User: The target is phosphomevalonate kinase from Endopterygota, an enzyme of the mevalonate pathway. Where does this 88-residue minibinder sit on it?

Target: MANVPDGVPRVLLLLSGKRKCGKDFLADALLQRLGTDRAQIVRISEPIKRHWAEAMGLDLAALLGDGAYKERYRRQMIEWSDGRRQEDYGVFCRAACATIDRPICIVSDVRRQTDVRYFREAYGPETRLRTVRIEASEQVRHGRGWQFQAGVDDVQSECDLDGYAGWDLVLTNERPDGVGELLDRLVQLIEC

Starting binder: SSEEVEAFLELIKETREELKAKGVSPETLTDLLSYLFIYFDNGKESAAEEVKKVLREMSPEELALVKGNEKMSELFRIADEQAAKRNQ

Structure prediction before any mutation:
């Protein structure tokens, strides 16, 4: 399938879930299943991290990773980005979407009801928009290294979608041996 | 404005280099300058409170270097002016 020349994908898959729910792992596995000729991952947080790396002299590769370096600066990035969203709720979604050039786009870090609103408003009926919530119990998330942090887990970027009822699909990521089934359901949602 | 943001960020880079060369830790500089930029950018008192907290937790030696730096004084002045405009 050819690249989409105007950045309008045929399928836009929005993934959401709390820290350590496994959404990034599932996004990467889904990309592998679909192939990089057909699909891409876009992260709303990436323009935020690029800004901080440039502005504050931080290591961008380390900020993009999944380690202690990123966690060290998470509160500052949340506070800055929240302020920007008050003036333009779509600013980071729009920046992230500038890189769309595949027919299937996976947005792996949707966190806000305004993120969902941005994508519904920005793309017309030619784009199939699919919304997925990925859940995992706190026990499973603790096993993956999650610990509650005040100022991180109790703020809008982590909690805003807790009451959202408009998911096309809710997936429970509790067992490692269940990943293949979750991927099958994601592929089915993309194709249908 | 975009020009004002770019000028502020350039001053941040220069200030960071000067204070780092005088021995202020990079982590302390990042905390101080990042919350100061947030305050400049959105005017929120919570960001100003974080700046004050970083200053109170500095060693006396680091604090003296920060308070004695002319560029740092200019950053504080610009941030206060910009925050005042946003809170009108």
């Amino acid at each position: 399938m050819a690249n989409v020349p105007d950045g309008v994908p045929r399928v836009l898959l929005l993934l959401s879930g709390k820290r350590k729910c496994g959404k990034d792992f599932l996004a990467d596995a889904l990309l592998q299943r679909l192939g990089t000729d057909r699909a891409q991952i876009v992260r709303i947080s990436e323009p935020i991290k690029r800004h901080w790396a440039e502005a504050m002299g931080l290591d961008l590769a380390a900020l993009l990773g999944d380690g202690a370096y990123k966690e060290r600066y998470r509160r500052q990035m949340i506070e800055w980005s929240d302020g920007r969203r008050q003036e333009d709720y779509g600013v980071f979604c729009r920046a992230a979407c500038a890189t769309i050039d595949r027919p299937i786009c996976i947005v792996s870090d949707v966190r806000r009801q305004t993120d969902v609103r941005y994508f519904r408003e920005a793309y017309g009926p030619e784009t199939r928009l699919r919304t997925v919530r990925i859940e995992a119990s706190e026990q499973v998330r603790h096993g993956r290294g999650w610990q509650f942090q005040a100022g991180v887990d109790d703020v809008q970027s982590e909690c805003d979608l807790d009451g959202y009822a408009g998911w096309d699909l809710v997936l429970t990521n509790e067992r490692p041996d269940g990943v293949g089934e979750l991927l099958d359901r994601l592929v089915q949602l993309i194709e249908c | 404005s975009s020009e004002e943001v770019e000028a502020f960020l350039e001053l941040i880079k220069e200030t960071r280099e000067e204070l780092k060369a005088k021995g202020v830790s990079p982590e302390t500089l990042t905390d101080l300058l990042s919350y100061l930029f947030i305050y400049f950018d959105n005017g929120k008192e919570s960001a100003a409170e974080e700046v004050k907290k970083v200053l109170r937790e500095m060693s006396p030696e680091e604090l003296a270097l920060v308070k004695g730096n002319e560029k740092m004084s200019e950053l504080f002045r610009i941030a206060d002016e910009q925050a005042a405009k946003r809170n009108q």

Expert: It sits on a mostly helical surface, where the target's W52, M56, Y73 and W80 lie among polar residues such as R72, Q76, E79 and R84. The binder's second helix makes most of the contacts. All structures and binding changes here are computed, not measured. Each mutation is made on the running best, initially the starting binder, and judged against it.

User: Is binding to the target preserved, improved, or reduced following D31→W?

Expert: Greatly reduced, the prediction says. In helix 2, D31 forms a salt bridge with the target's R72 and a hydrogen bond to its Q76. The bulky, uncharged tryptophan keeps neither and finds no stable partner. The binder's S34 also loses contact with target M56.

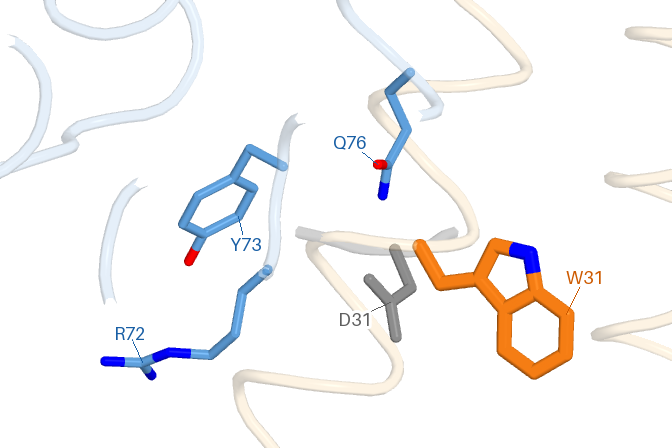
D31→W near target R72, Y73 and Q76, with the old side chain gray, the new one orange and target residues blue. Each close-up shows one of several predicted models, with close polar atoms joined by dashes; only those that persist from model to model count as bonds in the text.

User: Which direction does the predicted affinity move with I12→T?

Expert: It stays roughly put. In helix 1, isoleucine and threonine alike only graze the target's A55 and M56, so a smaller, more polar side chain probably has little packing to lose. The running best keeps I12.

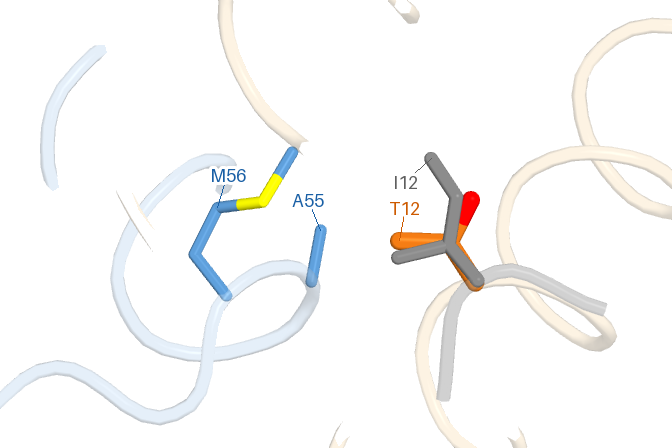
I12→T beside target A55 and M56.

User: In the computational model, does N42→S tighten or loosen the complex?

Expert: It loosens the complex. N42, in helix 2, brushes the target's E79, while the shorter serine makes no lasting contact. The binder's neighboring D41 also stops packing against target W80, so asparagine may help position this stretch of helix.

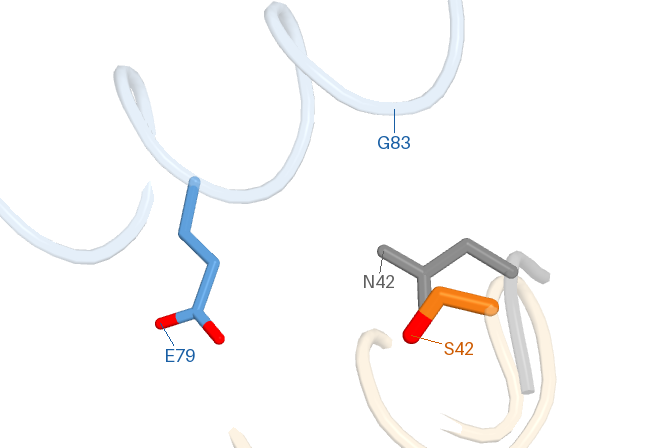
N42→S with target E79 and G83.

User: Will the target be bound less tightly after E27→Q?

Expert: Yes, less tightly, by prediction. E27 in helix 2 only skims the target's R72. Glutamine packs against that arginine, while the binder's F37 loses contact with target H51. Closer packing may not repay the loss of a negative charge near R72.

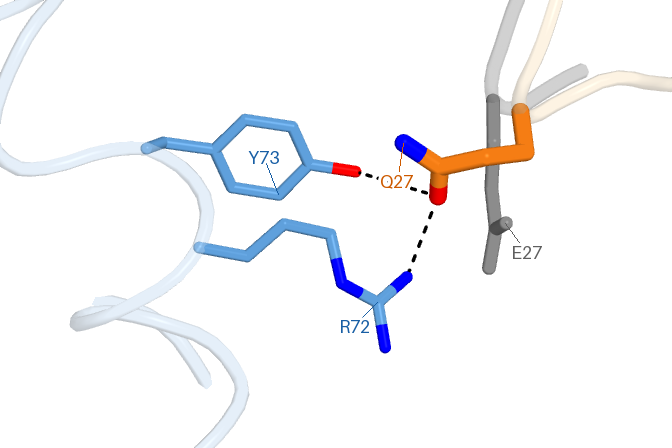
E27→Q with target R72 and Y73.

User: After V5→T, how well is this binder expected to bind?

Expert: Probably about as well as before. V5 in helix 1 has only a glancing contact with the target's R84, and the similarly sized threonine has no persistent one. That contact appears dispensable, and the mutation is not carried forward.

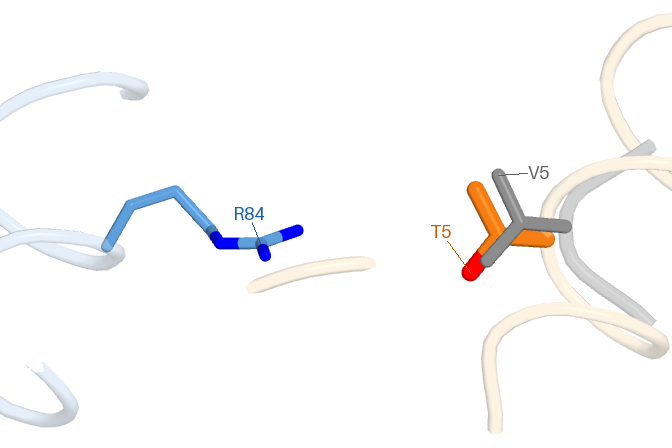
V5→T near target R84.

User: Is predicted binding preserved, improved, or reduced following I38→V?

Expert: Sharply reduced. I38, in helix 2, nestles among the target's W52, Q76, E79 and W80. Valine is also branched and hydrophobic, just one carbon smaller, yet the mutant cannot be placed reliably on the target. Isoleucine's extra reach seems necessary to fill this space.

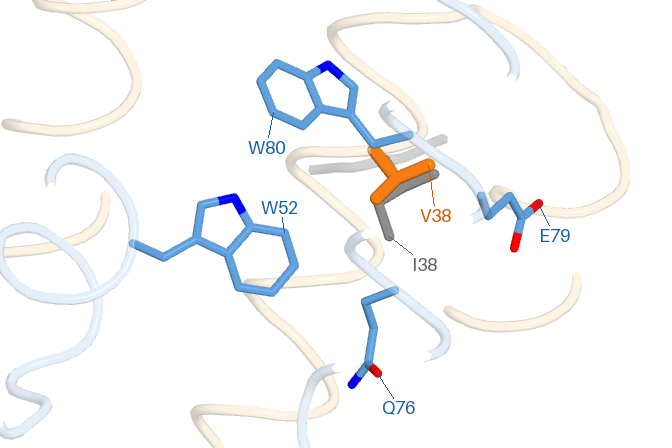
I38→V among target W52, Q76, E79 and W80.

User: Which way does the computed affinity move with K44→Q?

Expert: Hardly anywhere. The binder's K44 sits in a loop and lightly touches target Q86, while glutamine is just as loosely associated with target E79 and G83. The positive charge seems to matter little, and K44 stays.

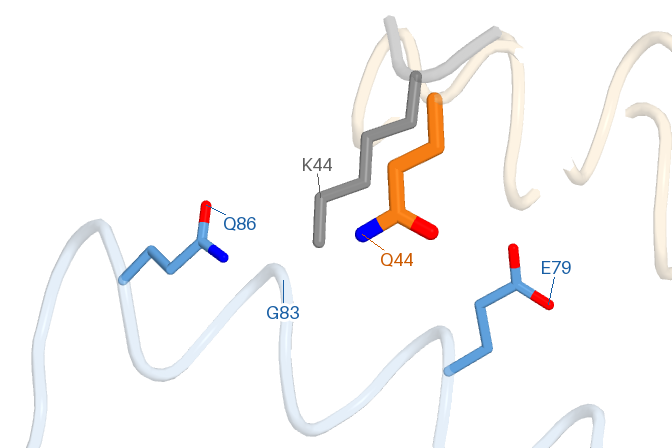
K44→Q near target E79, G83 and Q86.

User: Does D41→E tighten or loosen the modelled complex?

Expert: It loosens it. From helix 2, D41 packs against and hydrogen-bonds to the target's W80, and forms a salt bridge with its R84. Glutamate retains only the hydrogen bond. Also lost are the hydrogen bond from binder S46 to target E79 and the salt bridge from binder R86 to target E87. The charge is unchanged, so the added length probably misplaces the carboxylate.

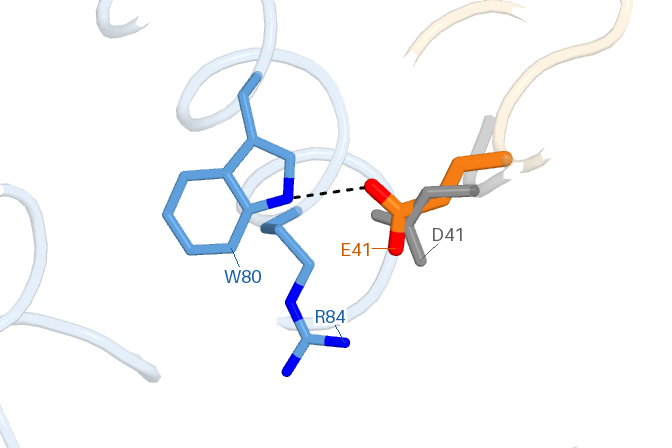
D41→E beside target W80 and R84.

User: Will the target be held less tightly after S34→H?

Expert: Yes, far less tightly in the prediction. The small S34 of helix 2 rests against the target's W52 and M56. With histidine, no dependable bound arrangement emerges. Its ring plausibly crowds a spot where the helices approach closely.

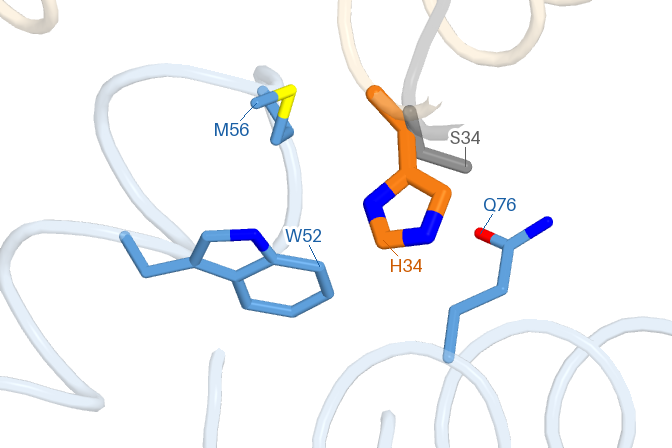
S34→H with target W52, M56 and Q76.

User: After R16→M, how well does the binder bind?

Expert: Much less well than before, according to the prediction. R16 in helix 1 makes only marginal contact with the target's M56, yet the methionine mutant's position on the target becomes uncertain. The contacts don't explain so large a loss.

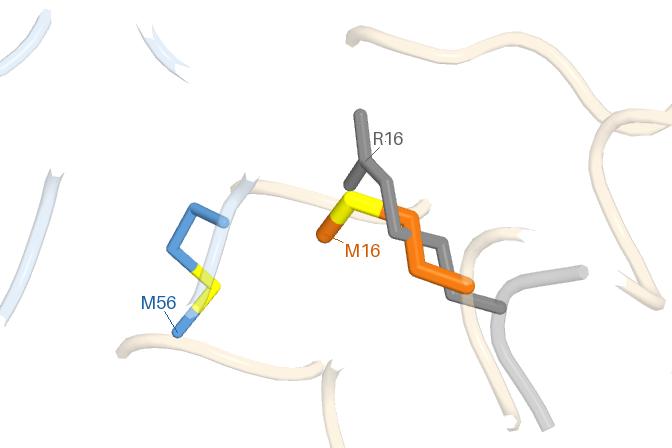
R16→M near target M56.

User: Is binding preserved, improved, or reduced following S34→I?

Expert: It is predicted to be reduced. Isoleucine keeps serine's contacts with the target's W52 and M56 and also reaches its Y73 and Q76, while binder I12 settles against target A55. However, binder T30 parts from target Y73, and binder F37 from target H51. As with histidine, though less severely, added bulk may disturb how helix 2 sits.

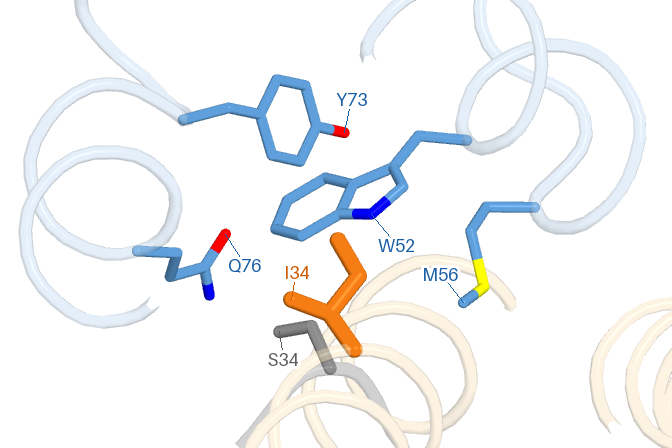
S34→I among target W52, M56, Y73 and Q76.

User: Which direction does the modelled affinity take with R86→K?

Expert: It stays about level. From helix 5, either side chain forms a salt bridge with the target's E87, suggesting that a positive charge is enough here. The starting binder remains the running best.

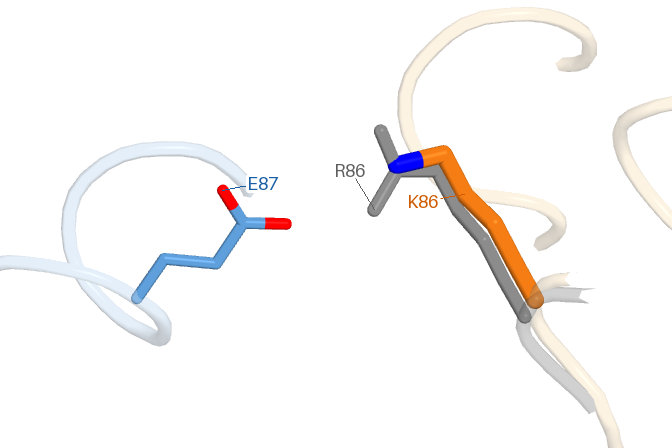
R86→K beside target E87.

User: In the model, does T30→V tighten or loosen the complex?

Expert: It tightens the complex, and this mutant becomes the running best. T30 in helix 2 leans on the target's Y73. Valine swaps the hydroxyl for a methyl, keeps that contact and also meets target L58. A nonpolar side chain of the same shape likely suits this hydrophobic patch better, even though binder D41 no longer packs against target W80.

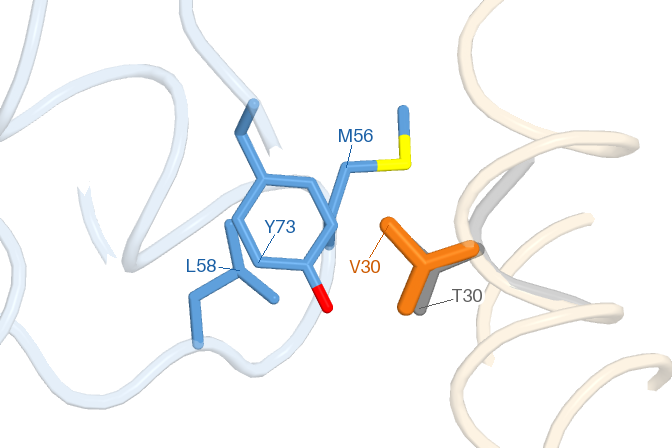
T30→V with target M56, L58 and Y73.

User: With V30 in place, will the target be bound less tightly after F37→Y?

Expert: No, more tightly, the prediction indicates. F37 in helix 2 lies against the target's H51, M56 and W80. Tyrosine preserves that packing and adds a hydrogen bond to H51, so its hydroxyl is a plausible source of the gain. Binder D41 regains its packing with target W80, while binder S46 loses its hydrogen bond to target E79. Y37 joins V30 in the running best.

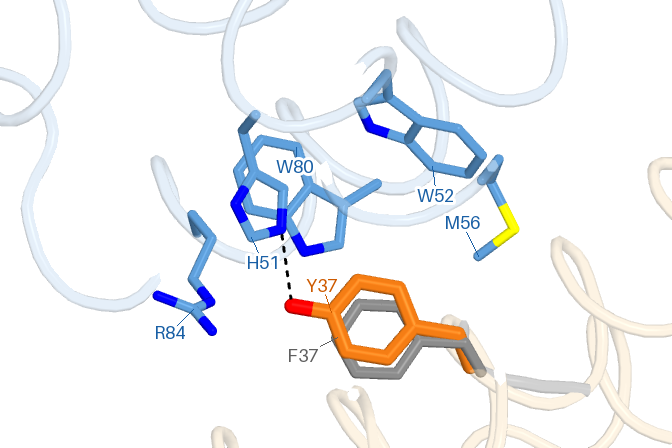
F37→Y among target H51, W52, M56, W80 and R84.

User: After I38→Q, how well is this binder expected to bind?

Expert: Probably far less well than before. Isoleucine's packing against the target's W52, Q76, E79 and W80 gives way to a complex with no trustworthy orientation. A flexible, polar amide is presumably a poor fit beside the tryptophans. Together with the valine mutant, this suggests that both shape and hydrophobicity matter, and I38 stays.

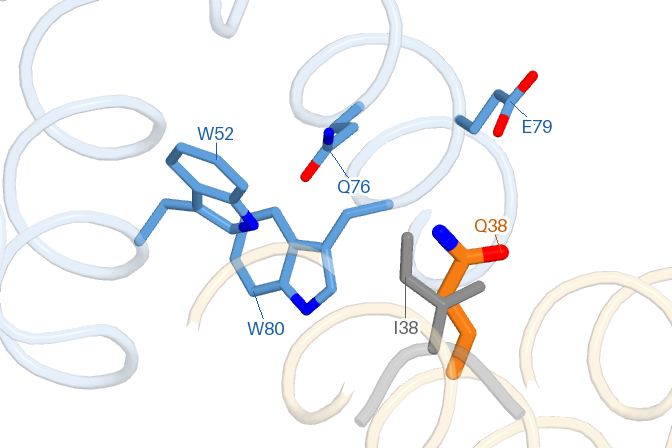
I38→Q with target W52, Q76, E79 and W80.

User: Which design comes out best overall?

Expert: The one carrying T30→V and F37→Y, which is predicted to bind far better than the starting binder and has a confidently modelled interface.

Its sequence is: SSEEVEAFLELIKETREELKAKGVSPETLVDLLSYLYIYFDNGKESAAEEVKKVLREMSPEELALVKGNEKMSELFRIADEQAAKRNQ

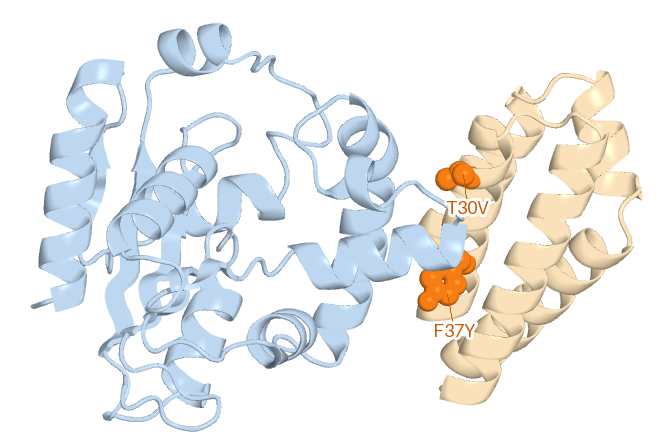
The whole final complex, with the target pale blue, the binder pale orange and the binder's V30 and Y37 side chains as orange spheres.

User: What does this target want from a binder?

Expert: The predictions favor a closely fitted helix 2. On the binder, that means nonpolar V30 against target L58 and Y73, small S34 against target W52 and M56, aromatic Y37 with a hydrogen bond to target H51, and hydrophobic I38 against target W52 and W80.

Around that core, they favor complementary charges: binder D31 and E27 near target R72, the short D41 at target W80 and R84, and arginine or lysine at binder position 86 for target E87. They also favor keeping the binder's N42 and R16, the latter packing against target M56 in the final design. Binder positions 5, 12 and 44 tolerate the mutations tried.

The changes to avoid are adding bulk at binder position 34, shortening the side chain or making it polar at 38, lengthening the acid at 41, and giving up the negative charges near the target's R72.